Designing a minibinder against a Rokubacteria UPF0033 domain

A cysteine, set in a loop between a phenylalanine and a proline, was the most distinctive residue of this site. It belonged to a UPF0033 domain-containing protein from unclassified Candidatus Rokubacteria, and beside it lay a helical surface of hydrophobic and charged side chains. All structures and binding effects described here were calculated estimates that only experiments could confirm.

Target sequence: MPVMADRKIDCVGLFCPVPILRVRDALRHMQPGQVLEMVSDDPAAPADMQSWAARSGHELVASDRHGPVFRFVVRKSR

Starting binder, 94 residues: SRFSKEEAKELARKELRALLEDFAKKAKSISDEEIERLAREFVSAMMKALDLPGDPELYVRPVRGLMKAIKKTGSKEAGLQHIEDILRYRFEPD

Predicted starting complex, target first:
């Protein structure tokens, strides 16, 4: 089964750094172990999400592209 | 230096706002070709002041857009918001 998200946010049309800010804001209201899905069409998003996940310690579980849209799945680590 | 995290953030805000204000004063006389150069200069200053990671080209795209918007509308509000978003991105906990 694919990973099921506890929260989903839509960042289509938003630019760096706003998708990252939205992810951080959403995770603030989530419990450790929960999973957030974010979608974005910003070309910067894949690089930003990889860099942010490394800095934050949260797990980037999936990073996929579906046409013009990137999909990210993040598990809150703490 | 005795810069706290808060003092470094305020210093960067002042520097970036000053650059935005200088652009906004001249925006109507600035060509689209010159906007490209100025957007790259803004991003270079921004990335240096804030020690931002990654490819500068990814930061240039939104700055180019907001500079064109300022030229078109005369309003710098999108640029001021972008500065605040970058500061949140850099200084708030991940």
């Amino acid at each position: 089964m694919p990973v099921m998200a506890d929260r989903k946010i839509d960042c289509v049309g938003l630019f760096c750094p706003v998708p990252i800010l939205r992810v951080r804001d959403a995770l603030r209201h989530m419990q450790p172990g929960q999973v957030l899905e974010m979608v974005s069409d910003d070309p910067a998003a894949p690089a930003d999400m990889q860099s942010w996940a490394a800095r934050s310690g949260h797990e980037l579980v999936a990073s996929d592209r579906h046409g013009p849209v990137f999909r990210f799945v993040v598990r809150k680590s703490r | 230096s005795r810069f706290s995290k808060e003092e470094a953030k305020e210093l960067a805000r002042k520097e970036l706002r000053a650059l935005l204000e200088d652009f906004a004063k001249k925006a109507k006389s600035i060509s689209d070709e010159e906007i490209e150069r100025l957007a790259r200069e803004f991003v270079s200053a921004m990335m240096k002041a804030l020690d931002l990671p990654g490819d500068p080209e990814l930061y240039v795209r939104p700055v180019r857009g907001l500079m064109k918007a300022i030229k078109k509308t005369g309003s710098k509000e999108a640029g001021l918001q972008h500065i605040e978003d970058i500061l949140r991105y850099r200084f708030e906990p991940d």

In the starting model, binder helix 3 lay along target F15, C16, P43 and A44, while helix 4 covered target P17, I20 and L21. The binder's acidic tail reached target R24 and R55. A script chose the replacements, all of them in the binder. Each variant was built on and compared with the template, meaning the best design up to that point.

1. R61->Y with D94->A was predicted to be severely damaging. In the template, R61 of helix 3 rested against target P43. D94, the last residue of the tail, formed salt bridges with target R24 and R55, hydrogen-bonded to target W52 and lay against both that ring and target S56. The variant could not be placed reliably on the target, so its contacts were unknown. Losing an acidic side chain between arginines was a plausible cause, although the tyrosine may also have contributed.

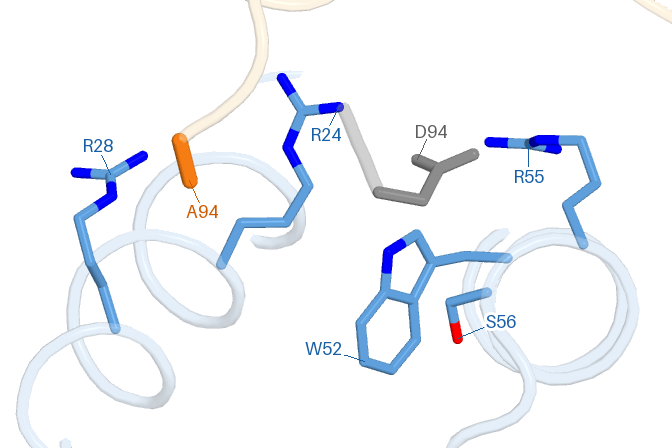
D94->A near target R24, W52, R55 and S56, with the variant overlaid on the template's pose, the old side chain gray, the new one orange and target residues blue. Dashes in these pictures mark polar contacts in a single prediction; the text counts only contacts that most of the models share.

2. The pair P62->A and Y89->M came out far behind in the prediction. P62 in helix 3 had touched target F15. Y89 in helix 4 had covered target P17 and I20, with its backbone hydrogen-bonded to target R24. No dependable binding arrangement emerged for the variant. Both replacements removed a ring from a nonpolar contact, and a small alanine and a flexible methionine may have fitted that surface less well.

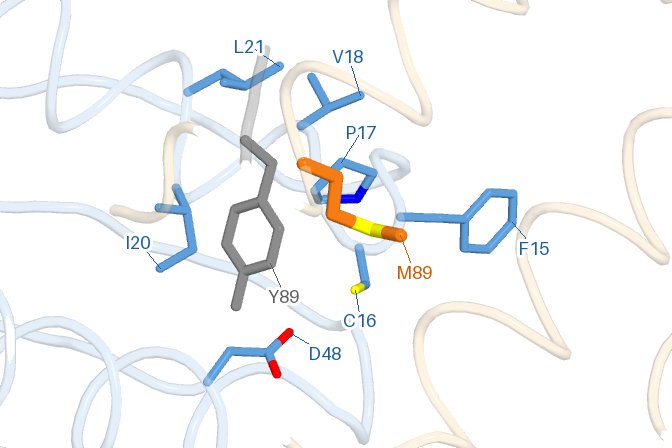
Y89->M overlaid on the template's pose, near target P17, I20 and L21.

3. Combining R61->A, I86->L and Y89->Q was predicted to do heavy damage. Binder I86 and Y89 had shared target P17 from neighboring turns of helix 4, while R61 met target P43. The variant's position on the target was uncertain. Glutamine offered a polar amide where an aromatic ring had covered a hydrophobic patch, and leucine changed the branching beside it. Either could have loosened the fit, as could the shortening of residue 61.

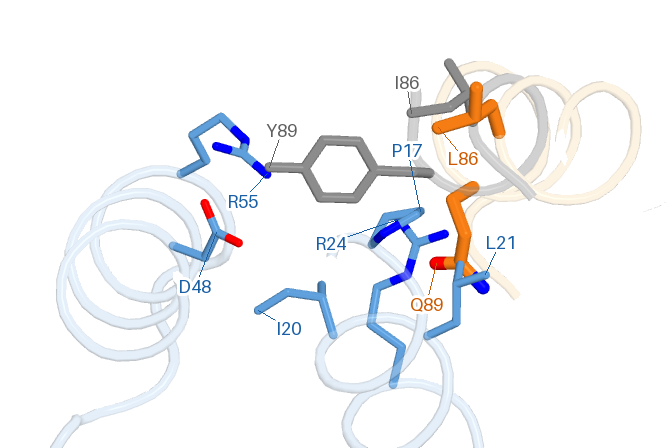
Y89->Q and I86->L overlaid on the template's pose, near target P17, I20, L21 and R24.

4. Y59->I, D85->F and D94->T together fell far behind in the prediction. Y59 of helix 3 had leaned on target C16, and D85 of helix 4 on target P17 and L21. Again the model settled on no trustworthy placement. Phenylalanine might seem suited to such nonpolar neighbors, but it needed much more room than aspartate, and threonine lacked the charge that D94 had offered target R24 and R55. The separate effects could not be told apart.

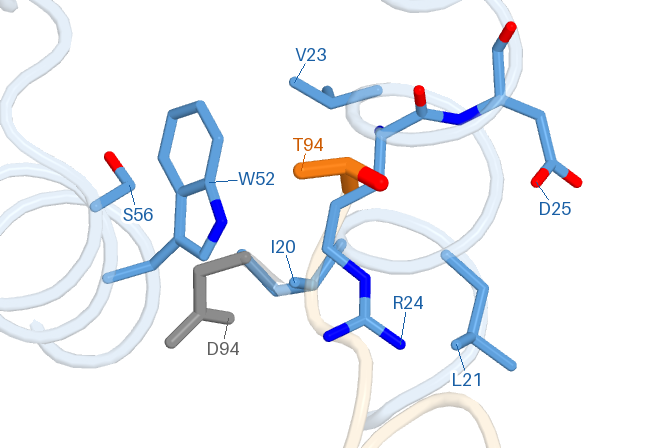
D94->T overlaid on the template's pose, near target R24, W52 and S56.

5. The variant carrying Y59->F, E92->M and D94->N was predicted to be strongly damaging. Binder Y59 had contacted target C16, and in the tail both E92 and D94 had formed salt bridges with target R24. The new complex was too uncertain to read. Phenylalanine kept the ring and asparagine roughly kept the shape of aspartate, but the tail's acidic side chains were gone. This suggested that charge mattered beside the target's arginines.

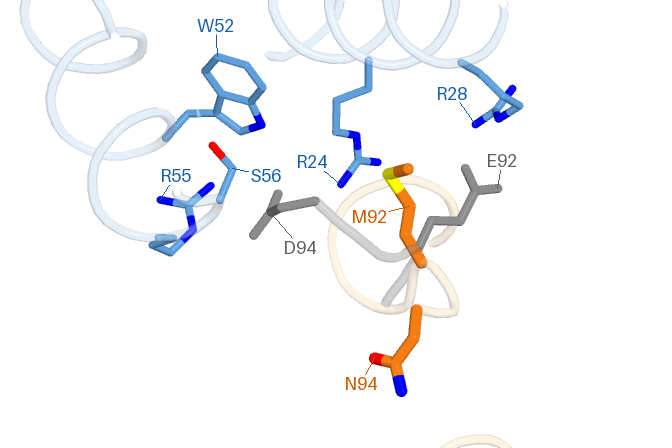
D94->N and E92->M overlaid on the template's pose, near target R24, W52 and R55.

6. With R61->K and P93->K, the design came out well behind, by a large margin, in the prediction. Binder R61 had rested on target P43, and P93 had only grazed target R24. No convincing docked structure was found, and those modest contacts did little to explain why. Lysine at 93 may have made the tail floppier and weakened its attraction to the target's arginines, while lysine at 61 kept the charge but lost the flat guanidinium group.

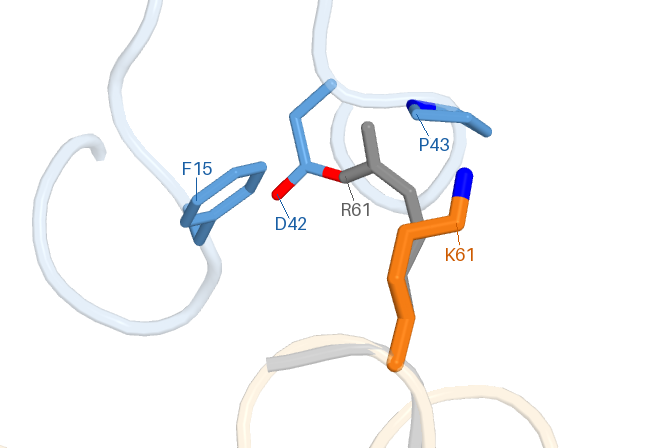
R61->K overlaid on the template's pose, near target F15, D42 and P43.

7. D55->E together with L58->F was predicted to be highly advantageous. Binder residue 55, in a loop, made no lasting contact with the target in either form. In helix 3, L58 had lain against target A44, whereas F58 just brushed target R55. The larger change was a shift of the whole binder. Its R61 gained a salt bridge with target D48, and its P62 moved from target F15 onto C16 and P17. Binder Y59 left target C16, and binder D85 left target P17. The gain probably came from this new seating more than from the ring's light contact, though neither replacement was tested alone. The variant became the template.

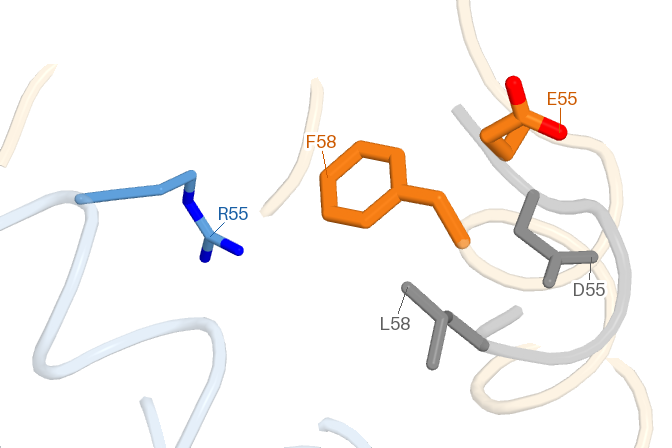
L58->F and D55->E near target R55, with the old binder overlaid on the new pose.

8. L20->A, K26->E and A69->N came out ahead in the prediction. Binder positions 20 and 26, in helix 1, had no persistent contact with the target before or after. Position 69, in helix 3, lay against target F15 both as alanine and as asparagine. The contacts therefore did not explain the gain. Asparagine may have offered the ring more surface, or the helix 1 replacements may have acted through the binder's fold or overall charge. All three were carried into the new template.

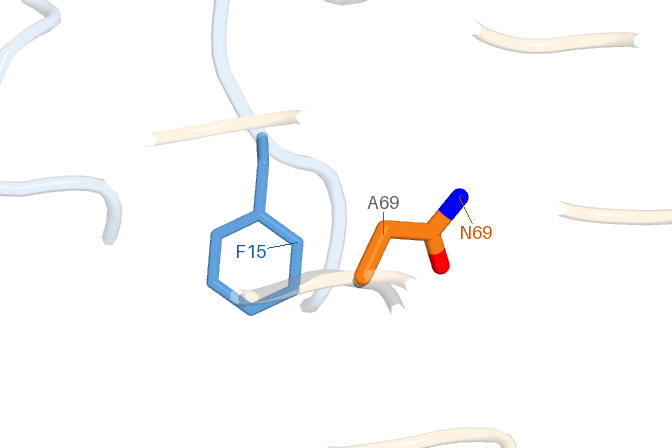
A69->N beside target F15.

9. E15->M with R61->A was predicted to be very damaging. Binder position 15, in helix 1, stayed clear of the target. In this template R61 stretched across target C16, A44 and A47 and formed a salt bridge with target D48, but alanine only skimmed C16 and D48. Arginine suited the spot because its long chain could cover small side chains while its charged tip met the acid, and losing both roles was the likely cost. Binder E92 also lost its salt bridge with target R24.

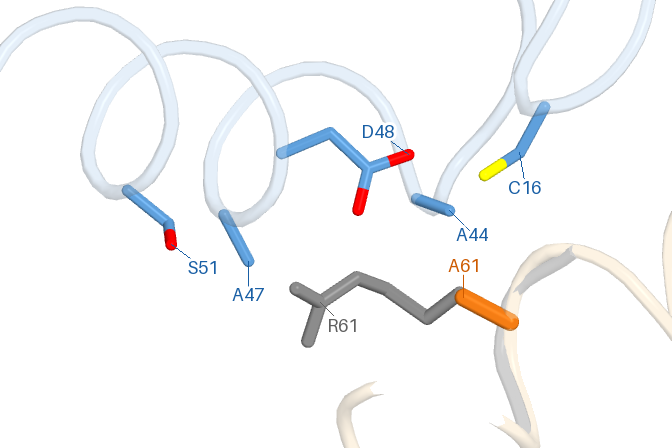
R61->A near target C16, A44, A47 and D48.

10. The combination of K14->P, L38->I and D51->G landed far behind in the prediction. These binder positions, in helix 1, helix 2 and a loop respectively, made no sustained target contact in either design, yet the interface changed. Binder E92 lost its salt bridge to target R24, D94 lost its bridge to target R55, and D85 left target V18. Binder R90 gained a salt bridge with target D48 but also came near the like charge of target R55. Proline tends to disrupt helices and glycine loosens loops, so a disturbed scaffold was a reasonable inference.

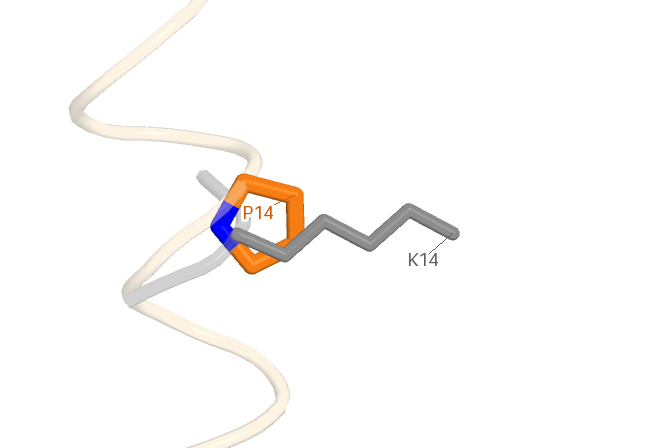
K14->P in the binder, with no target residue close enough to be drawn.

11. Severe damage was predicted for R61->A paired with D85->A. Binder A61 still touched target C16, but the contacts with target A44 and A47 and the salt bridge to D48 were gone. Binder D85 had sat against target V18 and L21, whereas alanine made only glancing contact with them and with target P17. The tail also lost the salt bridges from E92 to target R24 and from D94 to target R55. Shortening side chains on both interface helices appeared to loosen the fit more widely.

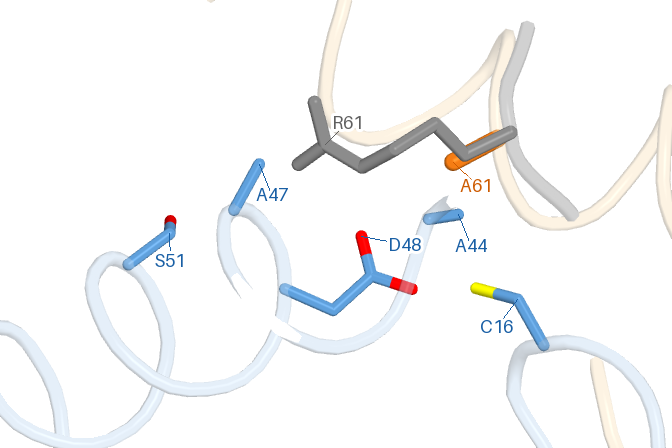
R61->A near target C16, A44, A47 and D48.

12. P62->T and K68->S, both in helix 3, came out behind in the prediction. Proline had fitted against target C16 and P17, but threonine kept only P17. Serine still touched target F15, as lysine had, though with less chain to lay along the ring. In the tail, binder D94 gained packing against target R24 while E92 lost its salt bridge to it. Poorer coverage of the cysteine loop may have accounted for the decline.

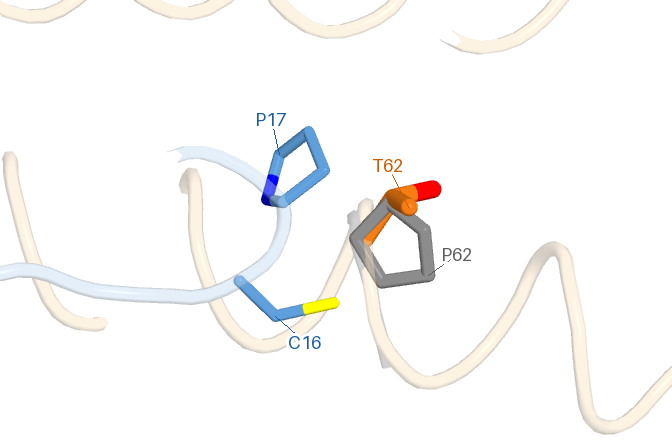
P62->T beside target C16 and P17.

13. N69->R with D85->A was predicted to be damaging. Binder residue 69 remained against target F15 as arginine. At 85, close contact with target V18 and L21 again dwindled to a faint touch on these and on target P17. That pointed to a need for enough side chain to reach the hydrophobic patch, although a cost from the arginine could not be excluded.

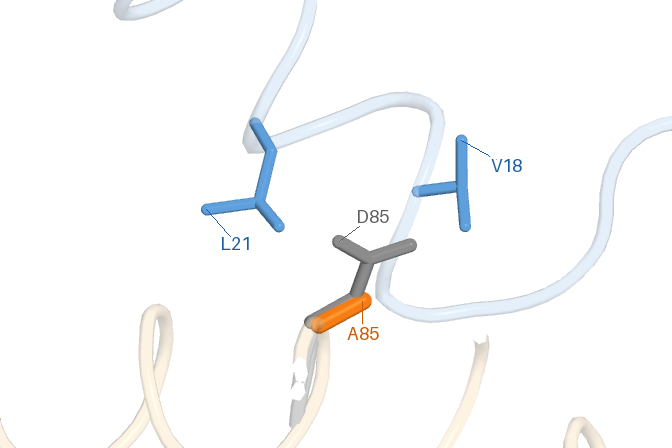
D85->A beside target V18 and L21.

14. K14->P, R61->A and N69->R finished far behind in the prediction. Binder position 14 remained away from the target, though proline may have strained helix 1. Binder A61 retained only target C16, giving up A44, A47 and the salt bridge with D48. Binder R69 merely grazed target F15 and V18, where asparagine had sat against F15. Helix 3 thus seemed to lose its hold at separate points.

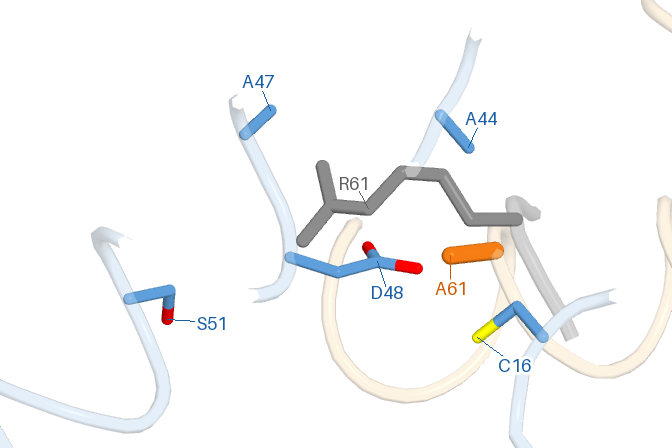
R61->A near target C16, A44, A47 and D48.

15. R61->A and N69->R on their own were also predicted to be heavily damaging. Binder R69 kept the contact with target F15, but A61 again held only target C16, and binder E92 lost its salt bridge with target R24. A large loss therefore did not require the proline of variant 14. Variants 11 and 15, which lacked R61, both suffered more than variant 13, which combined their other replacements. This implicated the loss of R61, although it was never replaced alone.

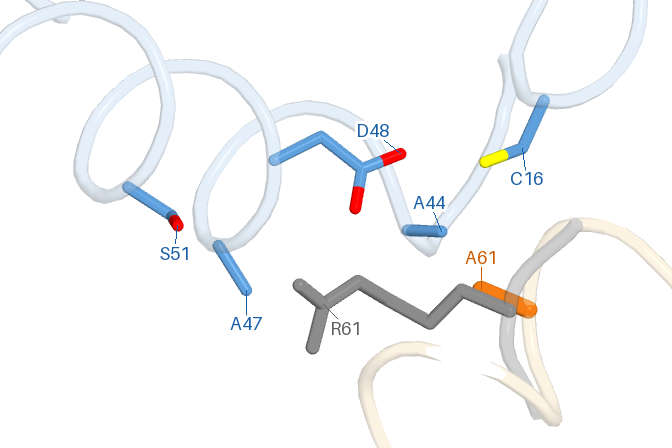
R61->A near target C16, A44, A47 and D48.

16. P62->K, L66->Y and E92->K came out far behind in the prediction. In helix 3, P62 had nestled against target C16 and P17, and L66 had lightly touched C16. In the tail, E92 had paired with target R24. The variant could not be positioned with any certainty. Larger side chains may have crowded the cysteine loop, and lysine at 92 would be expected to repel the arginine that glutamate had attracted.

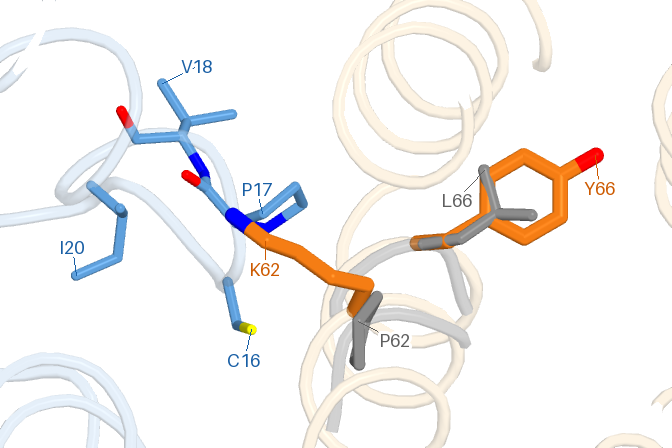
P62->K and L66->Y overlaid on the template's pose, near target C16, P17, V18 and I20.

The best design overall was variant 8, which carried L20->A, K26->E, D55->E, L58->F and A69->N. It came out far ahead of the starting binder in the prediction, with a confidently modelled interface.

Final sequence: SRFSKEEAKELARKELRALAEDFAKEAKSISDEEIERLAREFVSAMMKALDLPGEPEFYVRPVRGLMKNIKKTGSKEAGLQHIEDILRYRFEPD

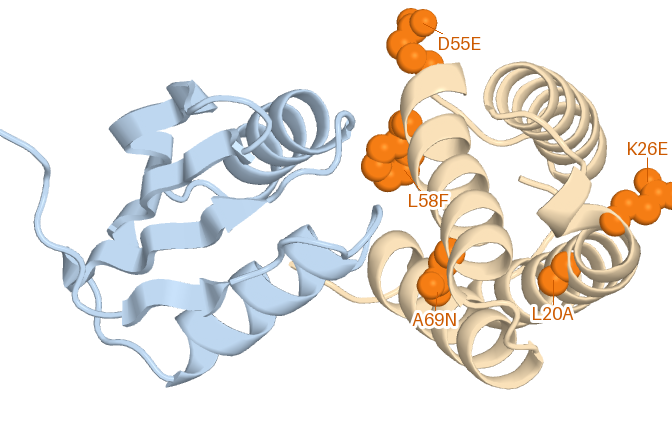
The final complex, with the target pale blue, the binder pale orange and side chains that differ from the start shown as orange spheres.

The predictions favored a binder that enclosed the target's cysteine loop and met the charges on either side. In helix 3, that meant a long, positive R61 crossing target C16, A44 and A47 to reach D48, and a compact P62 against target C16 and P17. Binder F58 lay against target R55 in the final model. Target F15 was surrounded by binder K68, N69, K72 and H82, with K72 and H82 also hydrogen-bonding to the backbone of target G13 and C16, respectively.

In helix 4, the favored design covered target P17, V18, I20 and L21 with hydrophobic I86, aromatic Y89 and the side chains of D85 and R88. Binder R88 also paired with target D25, despite lying near the like charges of target R24 and R28. The tail was best kept acidic, with E92 and D94 facing target R24, D94 also reaching target R55, and the backbone of P93 hydrogen-bonding to target R24.

The predictions disfavored variants that shortened binder residues 61 or 85, replaced P62 or Y89, made the tail less negative, or put proline into helix 1. Every variant combined several replacements, so these preferences for individual positions remained inferences.